# An antibody Fv against a lipocalin-like protein

The target is a lipocalin-like domain-containing protein from Bacteroidota.

Target sequence: METKKNGYSAVMGGILAVWLMACSSGASVEGEWIEPVPGMEHLTQGISLQPDGKASSIHMATLQYESWKQEGDNLILTGKSIGNHQTLAFSDTLVIEKVTSDSLVLKRGSLRLKYAKRK

Starting heavy and light chains, each numbered sequentially: VH: EVQLLESGGGLVQPGGSLRLSCAASGFTFERFPMSWVRQAPGKGLEWVSAIDSVGNLAYYADSVKGRFTISRDNSKNTLYLQMNSLRDEDTAVYYCAKQINYDVSVFFSDWGQGTLVTVSS VL: DIQMTQSPSSLSASVGDRVTITCQASQDIRYSLNWYQQRPGKAPKLLIFEADILQTGVPSRFSGSGSGTDFTFTISSLQPEDIATYYCQQGELGQWTFGQGTKLEIK

Structure prediction before any mutation:
């Protein structure tokens, strides 16, 4: 885990060997990442991305994240959705637009999901 | 200023089909799971179906499994309910509801005005 | 399935009265209990979620309490605009089920 992120982020967007702009940030996606619940902004929810590729949900009733992995700029999240006596597996791939020590921005198409790191 | 506007209700014979639509505005539709909840005339509320924010995971009450299909088009901010093999007991006002899956509970933060489906010979 | 039983089925009270409605779940639902108001001819409106958290914009005369199987909804001082049917709803287990409703009228 600890060594894999440093060696592979050299080439993004073909000629973009802007050489490791994503890698040169040095920031890991690991952490507890929270956002205001849309429409109920006094509440927070989010995702915990743990060092060994494990994940968990923060205040999300039915969507239980279980694991994550990063492939280039892609963050792949897997888990289960539990509700109404049904358990359904899911996999979601999000584009990492920005990661810093305090901020994580993920994209799904044109939608941006903006997280702050939980203290 | 969340707005949910249902349409597509009407009178239909038993065994018939209808497709309900719900136009959503005032919030980022693709961030939220959505539900249909119905209310038979003079009766209480009954949850019918739910769909996740991306449209991949769907849930159904036992009373409608195999006959109803929930779907969504996030590019059009629209939720759908395809109702097949309709029965007299499906007669109800159908509400579109914005769903919140928070902490330990699922609840419905905003509701449309409803559309009436009448199944009658 | 989890049955939600409300008591009473209907009641009448005077403006200014304290009104109490109860909801009992057939199984432990922790605090996954929500309350809705439905005025005649209107859609339901969320008042309280997770047993005791007031939704934004809901007057403070409304409150909720309870956990496990027994829950209480209170209007501390009844107002004329509170004429409605009130529903509890469990949001954790089984089909997300509603109580049968409590019709509240003003004397």
């Amino acid at each position: 885990m600890e060594t894999k992120k440093n060696g592979y982020s050299a080439v993004m967007g073909g000629i973009l060997a802007v050489w490791l702009m994503a890698c040169s940030s040095g920031a890991s996606v690991e952490g507890e990442w929270i956002e205001p619940v849309p429409g109920m902004e006094h509440l927070t929810q989010g995702i915990s991305l743990q060092p060994d590729g494990k994940a968990s949900s923060i205040h999300m009733a039915t969507l239980q994240y279980e694991s994550w992995k990063q492939e280039g700029d892609n963050l792949i999240l897997t888990g289960k959705s539990i509700g109404n006596h049904q358990t359904l597996a899911f996999s979601d791939t999000l584009v990492i637009e920005k990661v810093t020590s305090d901020s994580l921005v993920l994209k799904r198409g044109s939608l941006r999901l903006k997280y702050a790191k939980r203290k | 200023e969340v707005q949910l506007l249902e349409s597509g209700g009407g009178l239909v014979q038993p065994g018939g089909s209808l497709r309900l639509s719900c136009a959503a505005s005032g919030f980022t539709f693709e961030r939220f799971p959505m539900s249909w909840v119905r209310q038979a005339p003079g009766k209480g509320l009954e949850w019918v179906s739910a769909i996740d924010s991306v449209g991949n995971l769907a849930y159904y009450a036992d009373s409608v499994k195999g006959r109803f299909t929930i779907s969504r088009d996030n590019s059009k901010n629209t939720l759908y309910l395809q109702m097949n093999s309709l029965r007299d007991e499906d007669t109800a006002v159908y509400y579109c509801a914005k769903q919140i899956n928070y902490d330990v509970s699922v609840f419905f933060s905003d509701w449309g005005q409803g559309t009436l489906v009448t199944v009658s010979s | 399935d989890i049955q939600m039983t409300q008591s009473p089925s209907s009641l009448s009270a005077s403006v200014g009265d304290r009104v109490t409605i109860t909801c009992q779940a057939s199984q432990d639902i922790r605090y996954s209990l929500n309350w809705y108001q439905q005025r005649p001819g209107k859609a339901p409106k969320l008042l309280i979620f997770e047993a005791d958290i007031l939704q934004t914009g809901v007057p403070s005369r409304f409150s909720g309490s309870g956990s496990g199987t027994d829950f209480t909804f209170t209007i501390s001082s009844l107002q004329p605009e509170d004429i409605a049917t009130y529903y509890c709803q469990q949001g954790e287990l089984g089909q997300w089920t509603f109580g049968q409703g409590t019709k509240l009228e003003i004397k």

Every structure and binding effect described here is a computational prediction rather than a measurement.

## CDR-H2 and CDR-H1

The first round introduces heavy V54I, which should come out ahead of the starting design if tested. Valine and isoleucine both rest against target R108, and nearby heavy L57 gains a contact with target F90. The extra methyl group plausibly fills this edge of the interface better while preserving the branched shape. The variant becomes the template, the design on which further substitutions are made.

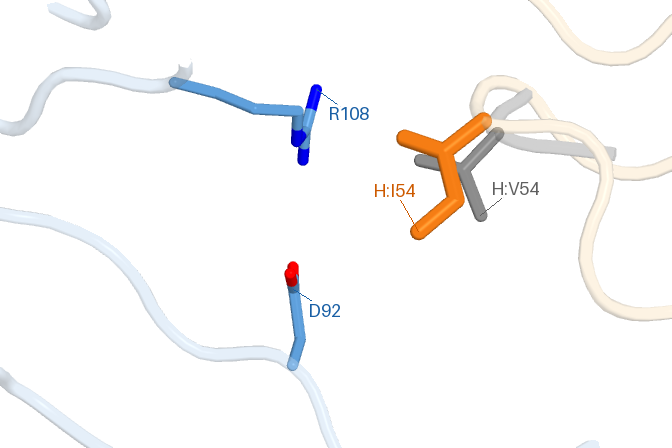
Heavy V54I is shown near target D92 and R108, with the old side chain in gray, the new one in orange and target residues in blue. Dashes in these pictures mark polar contacts in a single prediction; only those that persist from model to model count as bonds in the text.

For heavy F32I+S53E+L57I, the predicted binding outlook is positive. Heavy I32 keeps the contact that phenylalanine made with target P38. Heavy S53 only grazes target R108, and its glutamate replacement finds no lasting partner, so no salt bridge can be credited. At heavy 57, contact shifts from target L88 and F90 to S81. Elsewhere, heavy Y59 reaches target N84, and heavy K98 meets target G39, hydrogen-bonding to its backbone. The loops may settle better as a whole, but the individual contributions cannot be separated. All three substitutions enter the template.

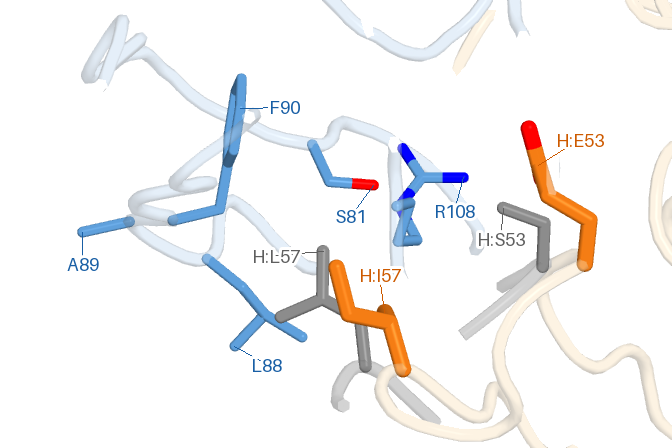
Heavy L57I and S53E are shown with target S81, L88, A89, F90 and R108.

## Around CDR-H3 and CDR-L3

The next round combines heavy I57V+Y102H with light L93E, and the bottom line is poorer predicted binding. Heavy V57 keeps target S81 and adds L88. At heavy 102, histidine retains target V37 and L43 and forms a hydrogen bond to the T44 backbone, but loses the tyrosine's contact with H59. Light E93 gives up the leucine's contact with target I82. A smaller ring, or a charge beside a nonpolar residue, could each be costly, though neither is isolated here. The template is unchanged.

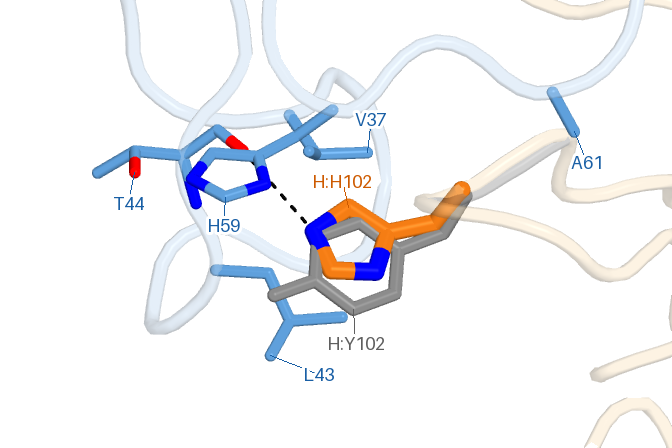
Heavy Y102H is shown with target V37, L43, T44, H59 and A61.

Light L93W is annotated as affinity-neutral in the prediction. Tryptophan lies against target I82 just as leucine does, which suggests that the site accepts a larger hydrophobic group without rewarding it. The template keeps leucine.

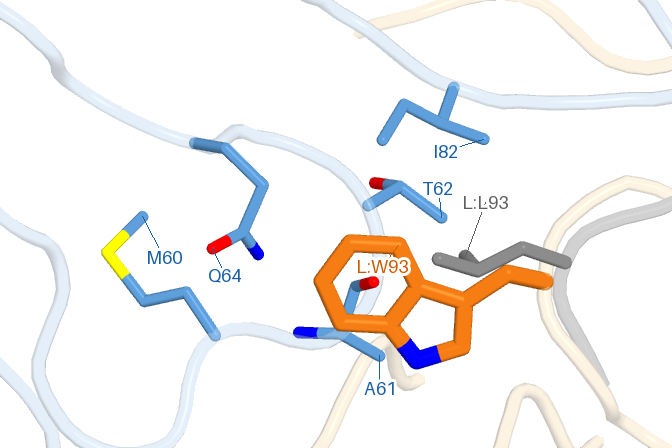
Light L93W is shown with target M60, A61, T62, Q64 and I82.

The heavy K98R+D103N variant is expected to grip the target more tightly than the template does. The contacts do not explain this: heavy R98 loses the lysine's hydrogen bond and only brushes target G39, while light L93 slips away from target I82. Heavy N103 preserves the aspartate's main-chain hydrogen bond with target H59. Removing a negative charge at the interface might help, but either substitution could be responsible. Both are carried forward.

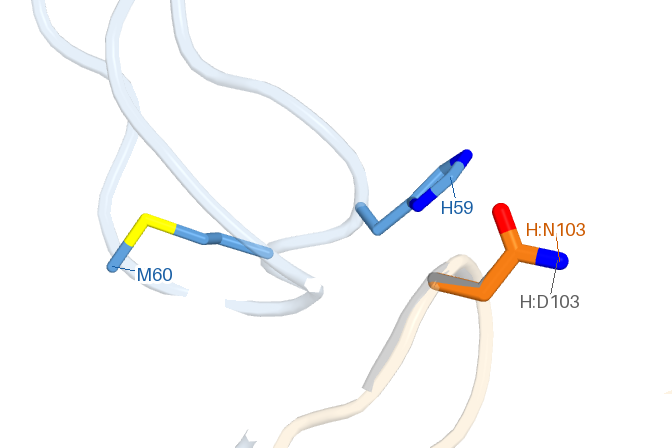
Heavy D103N is shown beside target H59 and M60.

Tested against this template, heavy D52N should come out ahead. Neither residue at this CDR-H2 position makes a persistent target contact. However, light L93 recovers target I82 and gains a main-chain hydrogen bond with target N84. The effect is therefore probably indirect, with loss of the charge perhaps altering how the loops sit together. Heavy N52 joins the template.

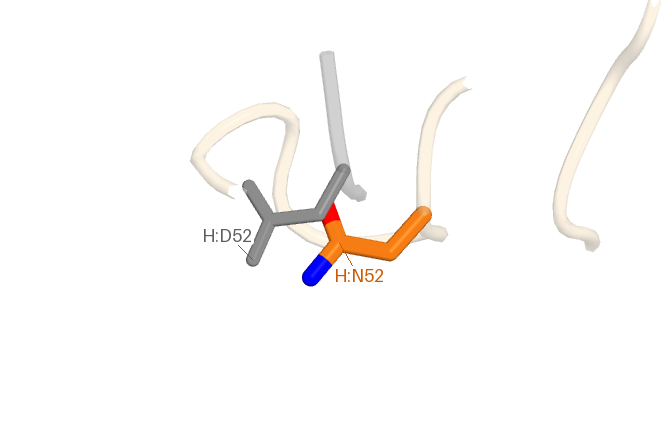
Heavy D52N is shown, with no target residue close enough to be drawn.

Heavy S105R has a negative predicted binding outlook. Arginine, like serine, only skims target A61, although heavy N103 gains a main-chain hydrogen bond to that residue. The contacts leave the loss unexplained; one possibility is that a long, charged side chain crowds CDR-H3 without finding a partner. Serine is retained.

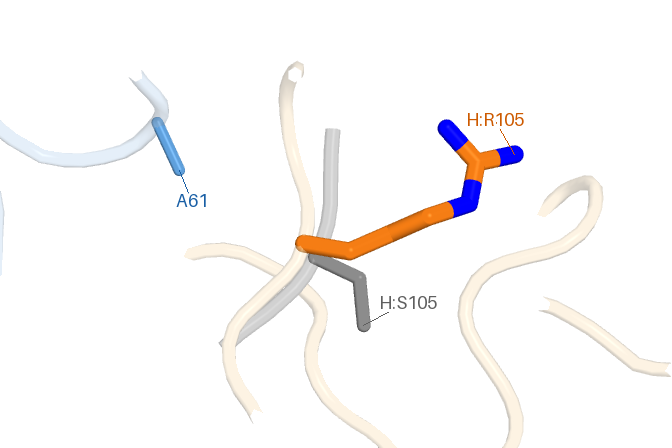
Heavy S105R is shown near target A61.

The computed bottom line on light Q95G is improved binding. In the template the glutamine makes only glancing contact with target N84 and H85, and glycine does the same. Since no new interaction appears, the benefit may come from backbone freedom or reduced crowding in CDR-L3, whose neighbouring residues bond to this target loop. The glycine is carried forward.

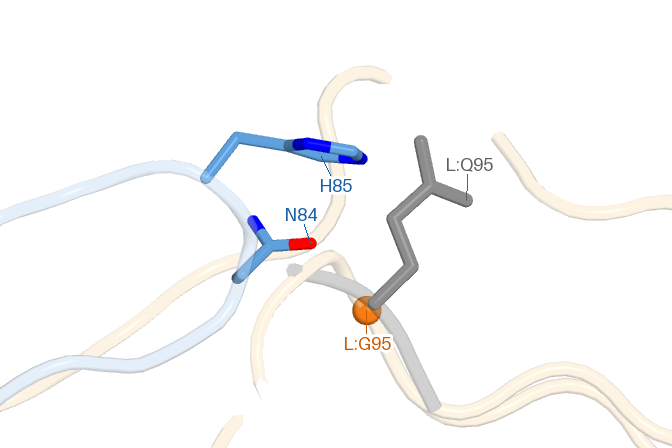
Light Q95G is shown with target N84 and H85.

The predicted annotation for heavy N103H is affinity-neutral. The hydrogen bond with target H59 persists, as it did when asparagine replaced aspartate. Because it joins the two backbones, it needs no particular side chain. Asparagine remains in the template.

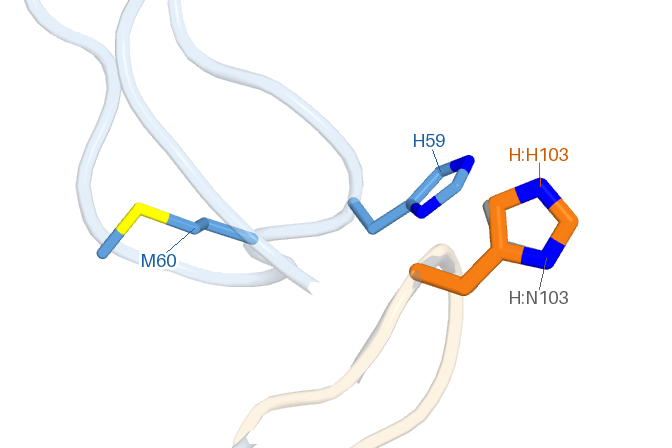
Heavy N103H is shown beside target H59 and M60.

## CDR-L2 at the rim

With light T56D, the modelled grip is about as tight as before. Threonine and aspartate alike sit at the margin of target H42, apparently too peripheral for the added charge to matter. The substitution is not adopted.

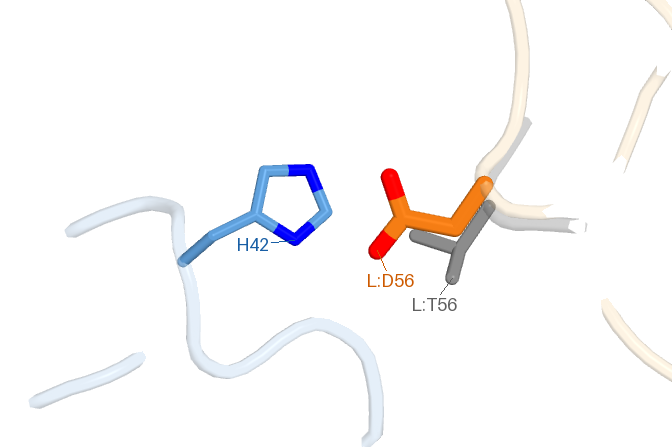
Light T56D is shown near target H42.

## Along the target's strands

If heavy Y59S is tested, it should fall far behind the template. The CDR-H2 tyrosine lies across target S81, I82, G83, Q86 and L88, hydrogen-bonding to the S81 side chain and to the backbones of S81 and I82. Serine loses all of this and merely grazes target N84, while heavy I54 parts from target F90. Serine has a hydroxyl too, but evidently lacks the reach to place it and the ring to cover the surface. Tyrosine stays.

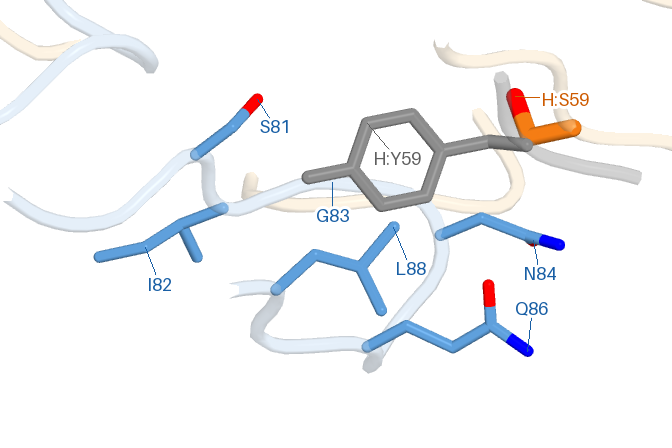
Heavy Y59S is shown with target S81, I82, G83, N84, Q86 and L88.

The predicted binding outlook for heavy R31Y+N103H is strongly negative. Heavy R31, in CDR-H1, forms a salt bridge with target E35 and lies against P38, L111 and L113. Tyrosine keeps target P38 and L111 and bonds to the R112 backbone, but forfeits the salt bridge and L113. Heavy I54 also loses target F90, whereas heavy H103 keeps the main-chain bond to target H59. Since N103H alone is predicted to be neutral, R31Y is the likely cause, and the missing charge pair a plausible reason. Neither substitution is kept.

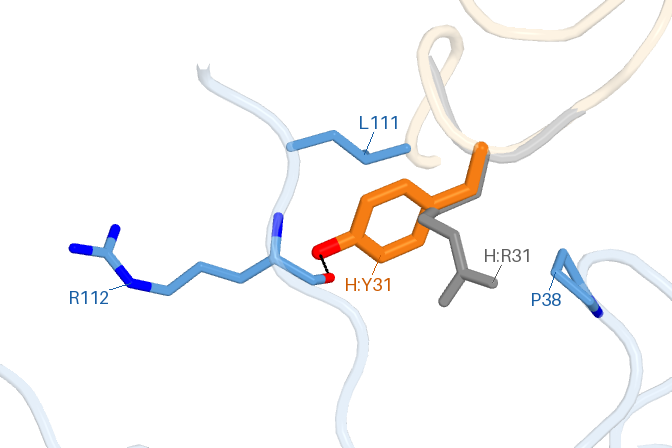
Heavy R31Y is shown with target P38, L111 and R112, with the old binder laid onto the new pose.

For heavy I57F+R98K with light L93S, the bottom line is weaker predicted binding. Heavy F57 adds target F90 to its contacts with S81 and L88, but heavy I54 loses F90 and heavy Y59 loses its bond to the target I82 backbone. Heavy K98 restores the contact and hydrogen bond with target G39. Light S93 keeps main-chain bonds to target N84 and H85 but sheds the leucine's contacts with A61, T62 and I82. Lost nonpolar contact and a disturbed CDR-H2 are both credible causes, and the template stands.

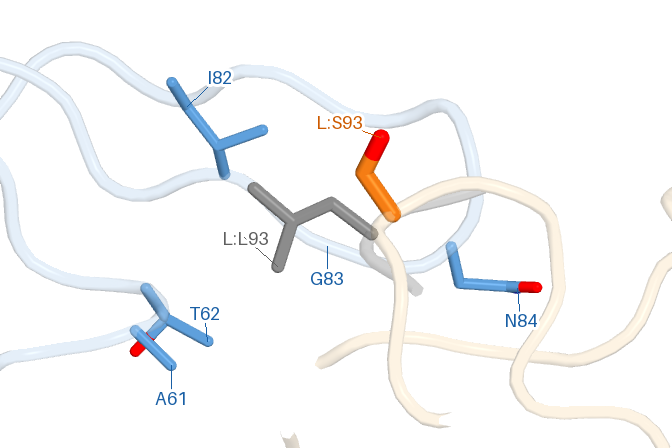
Light L93S is shown with target A61, T62, I82, G83 and N84.

Heavy I57R is annotated as strongly affinity-reducing in the model. Arginine keeps target S81 but trades L88 for F90. Heavy I54 loses target F90, and heavy Y59 loses its hydrogen bonds to the target S81 and I82 backbones. A long, charged side chain seems to suit this largely nonpolar patch poorly and to unsettle the nearby tyrosine. Isoleucine is retained.

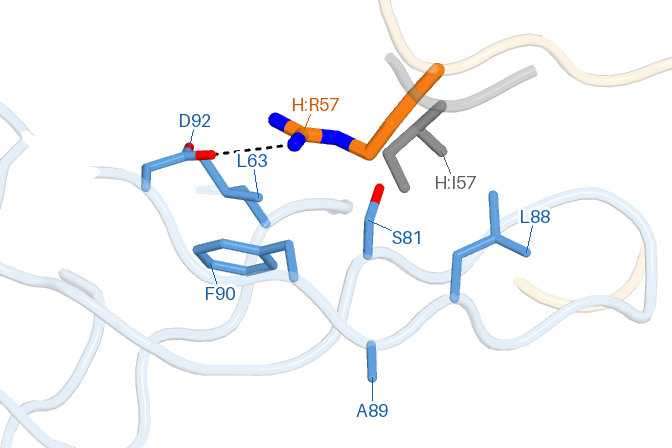
Heavy I57R is shown with target L63, S81, L88, A89, F90 and D92.

## What the target asks of a binder

The best design carries heavy F32I+D52N+S53E+V54I+L57I+K98R+D103N and light Q95G. It is predicted to bind far better than the starting design, and its interface is modelled with confidence.

Final sequences: VH: EVQLLESGGGLVQPGGSLRLSCAASGFTFERIPMSWVRQAPGKGLEWVSAINEIGNIAYYADSVKGRFTISRDNSKNTLYLQMNSLRDEDTAVYYCARQINYNVSVFFSDWGQGTLVTVSS VL: DIQMTQSPSSLSASVGDRVTITCQASQDIRYSLNWYQQRPGKAPKLLIFEADILQTGVPSRFSGSGSGTDFTFTISSLQPEDIATYYCQQGELGGWTFGQGTKLEIK

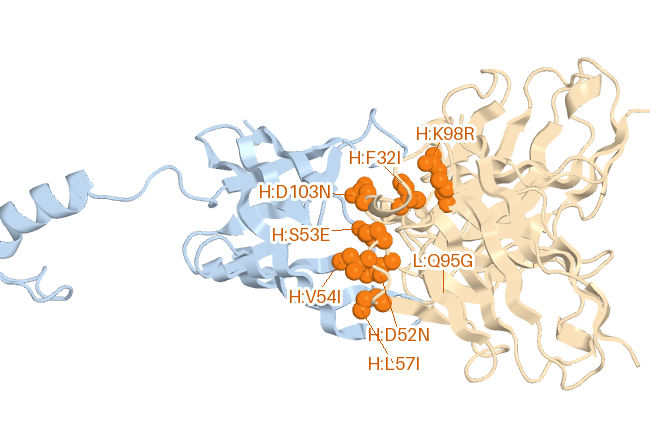
The whole final complex is shown with the target in pale blue, the binder in pale orange and the side chains that differ from the start as orange spheres.

The predictions favor two anchors: tyrosine at heavy 59, covering and hydrogen-bonding to the target surface from S81 to L88, and arginine at heavy 31, paired with target E35. Beside the tyrosine, they favor isoleucine at heavy 54, against target F90 and R108, and at heavy 57, against target S81 and L88. More tentatively, they favor a hydrophobic residue at light 93 facing target I82, and tyrosine at heavy 102 against target V37, L43 and H59. Heavy I100 and F107 and light F49 surround target M40, although no round tests them.

Where contact is absent or runs through the backbone, the predictions favor neutral asparagine at heavy 52, glycine at light 95, and either asparagine or histidine at heavy 103. They count against shrinking heavy Y59, giving up the charge of heavy R31, and placing arginine at heavy 57 or 105.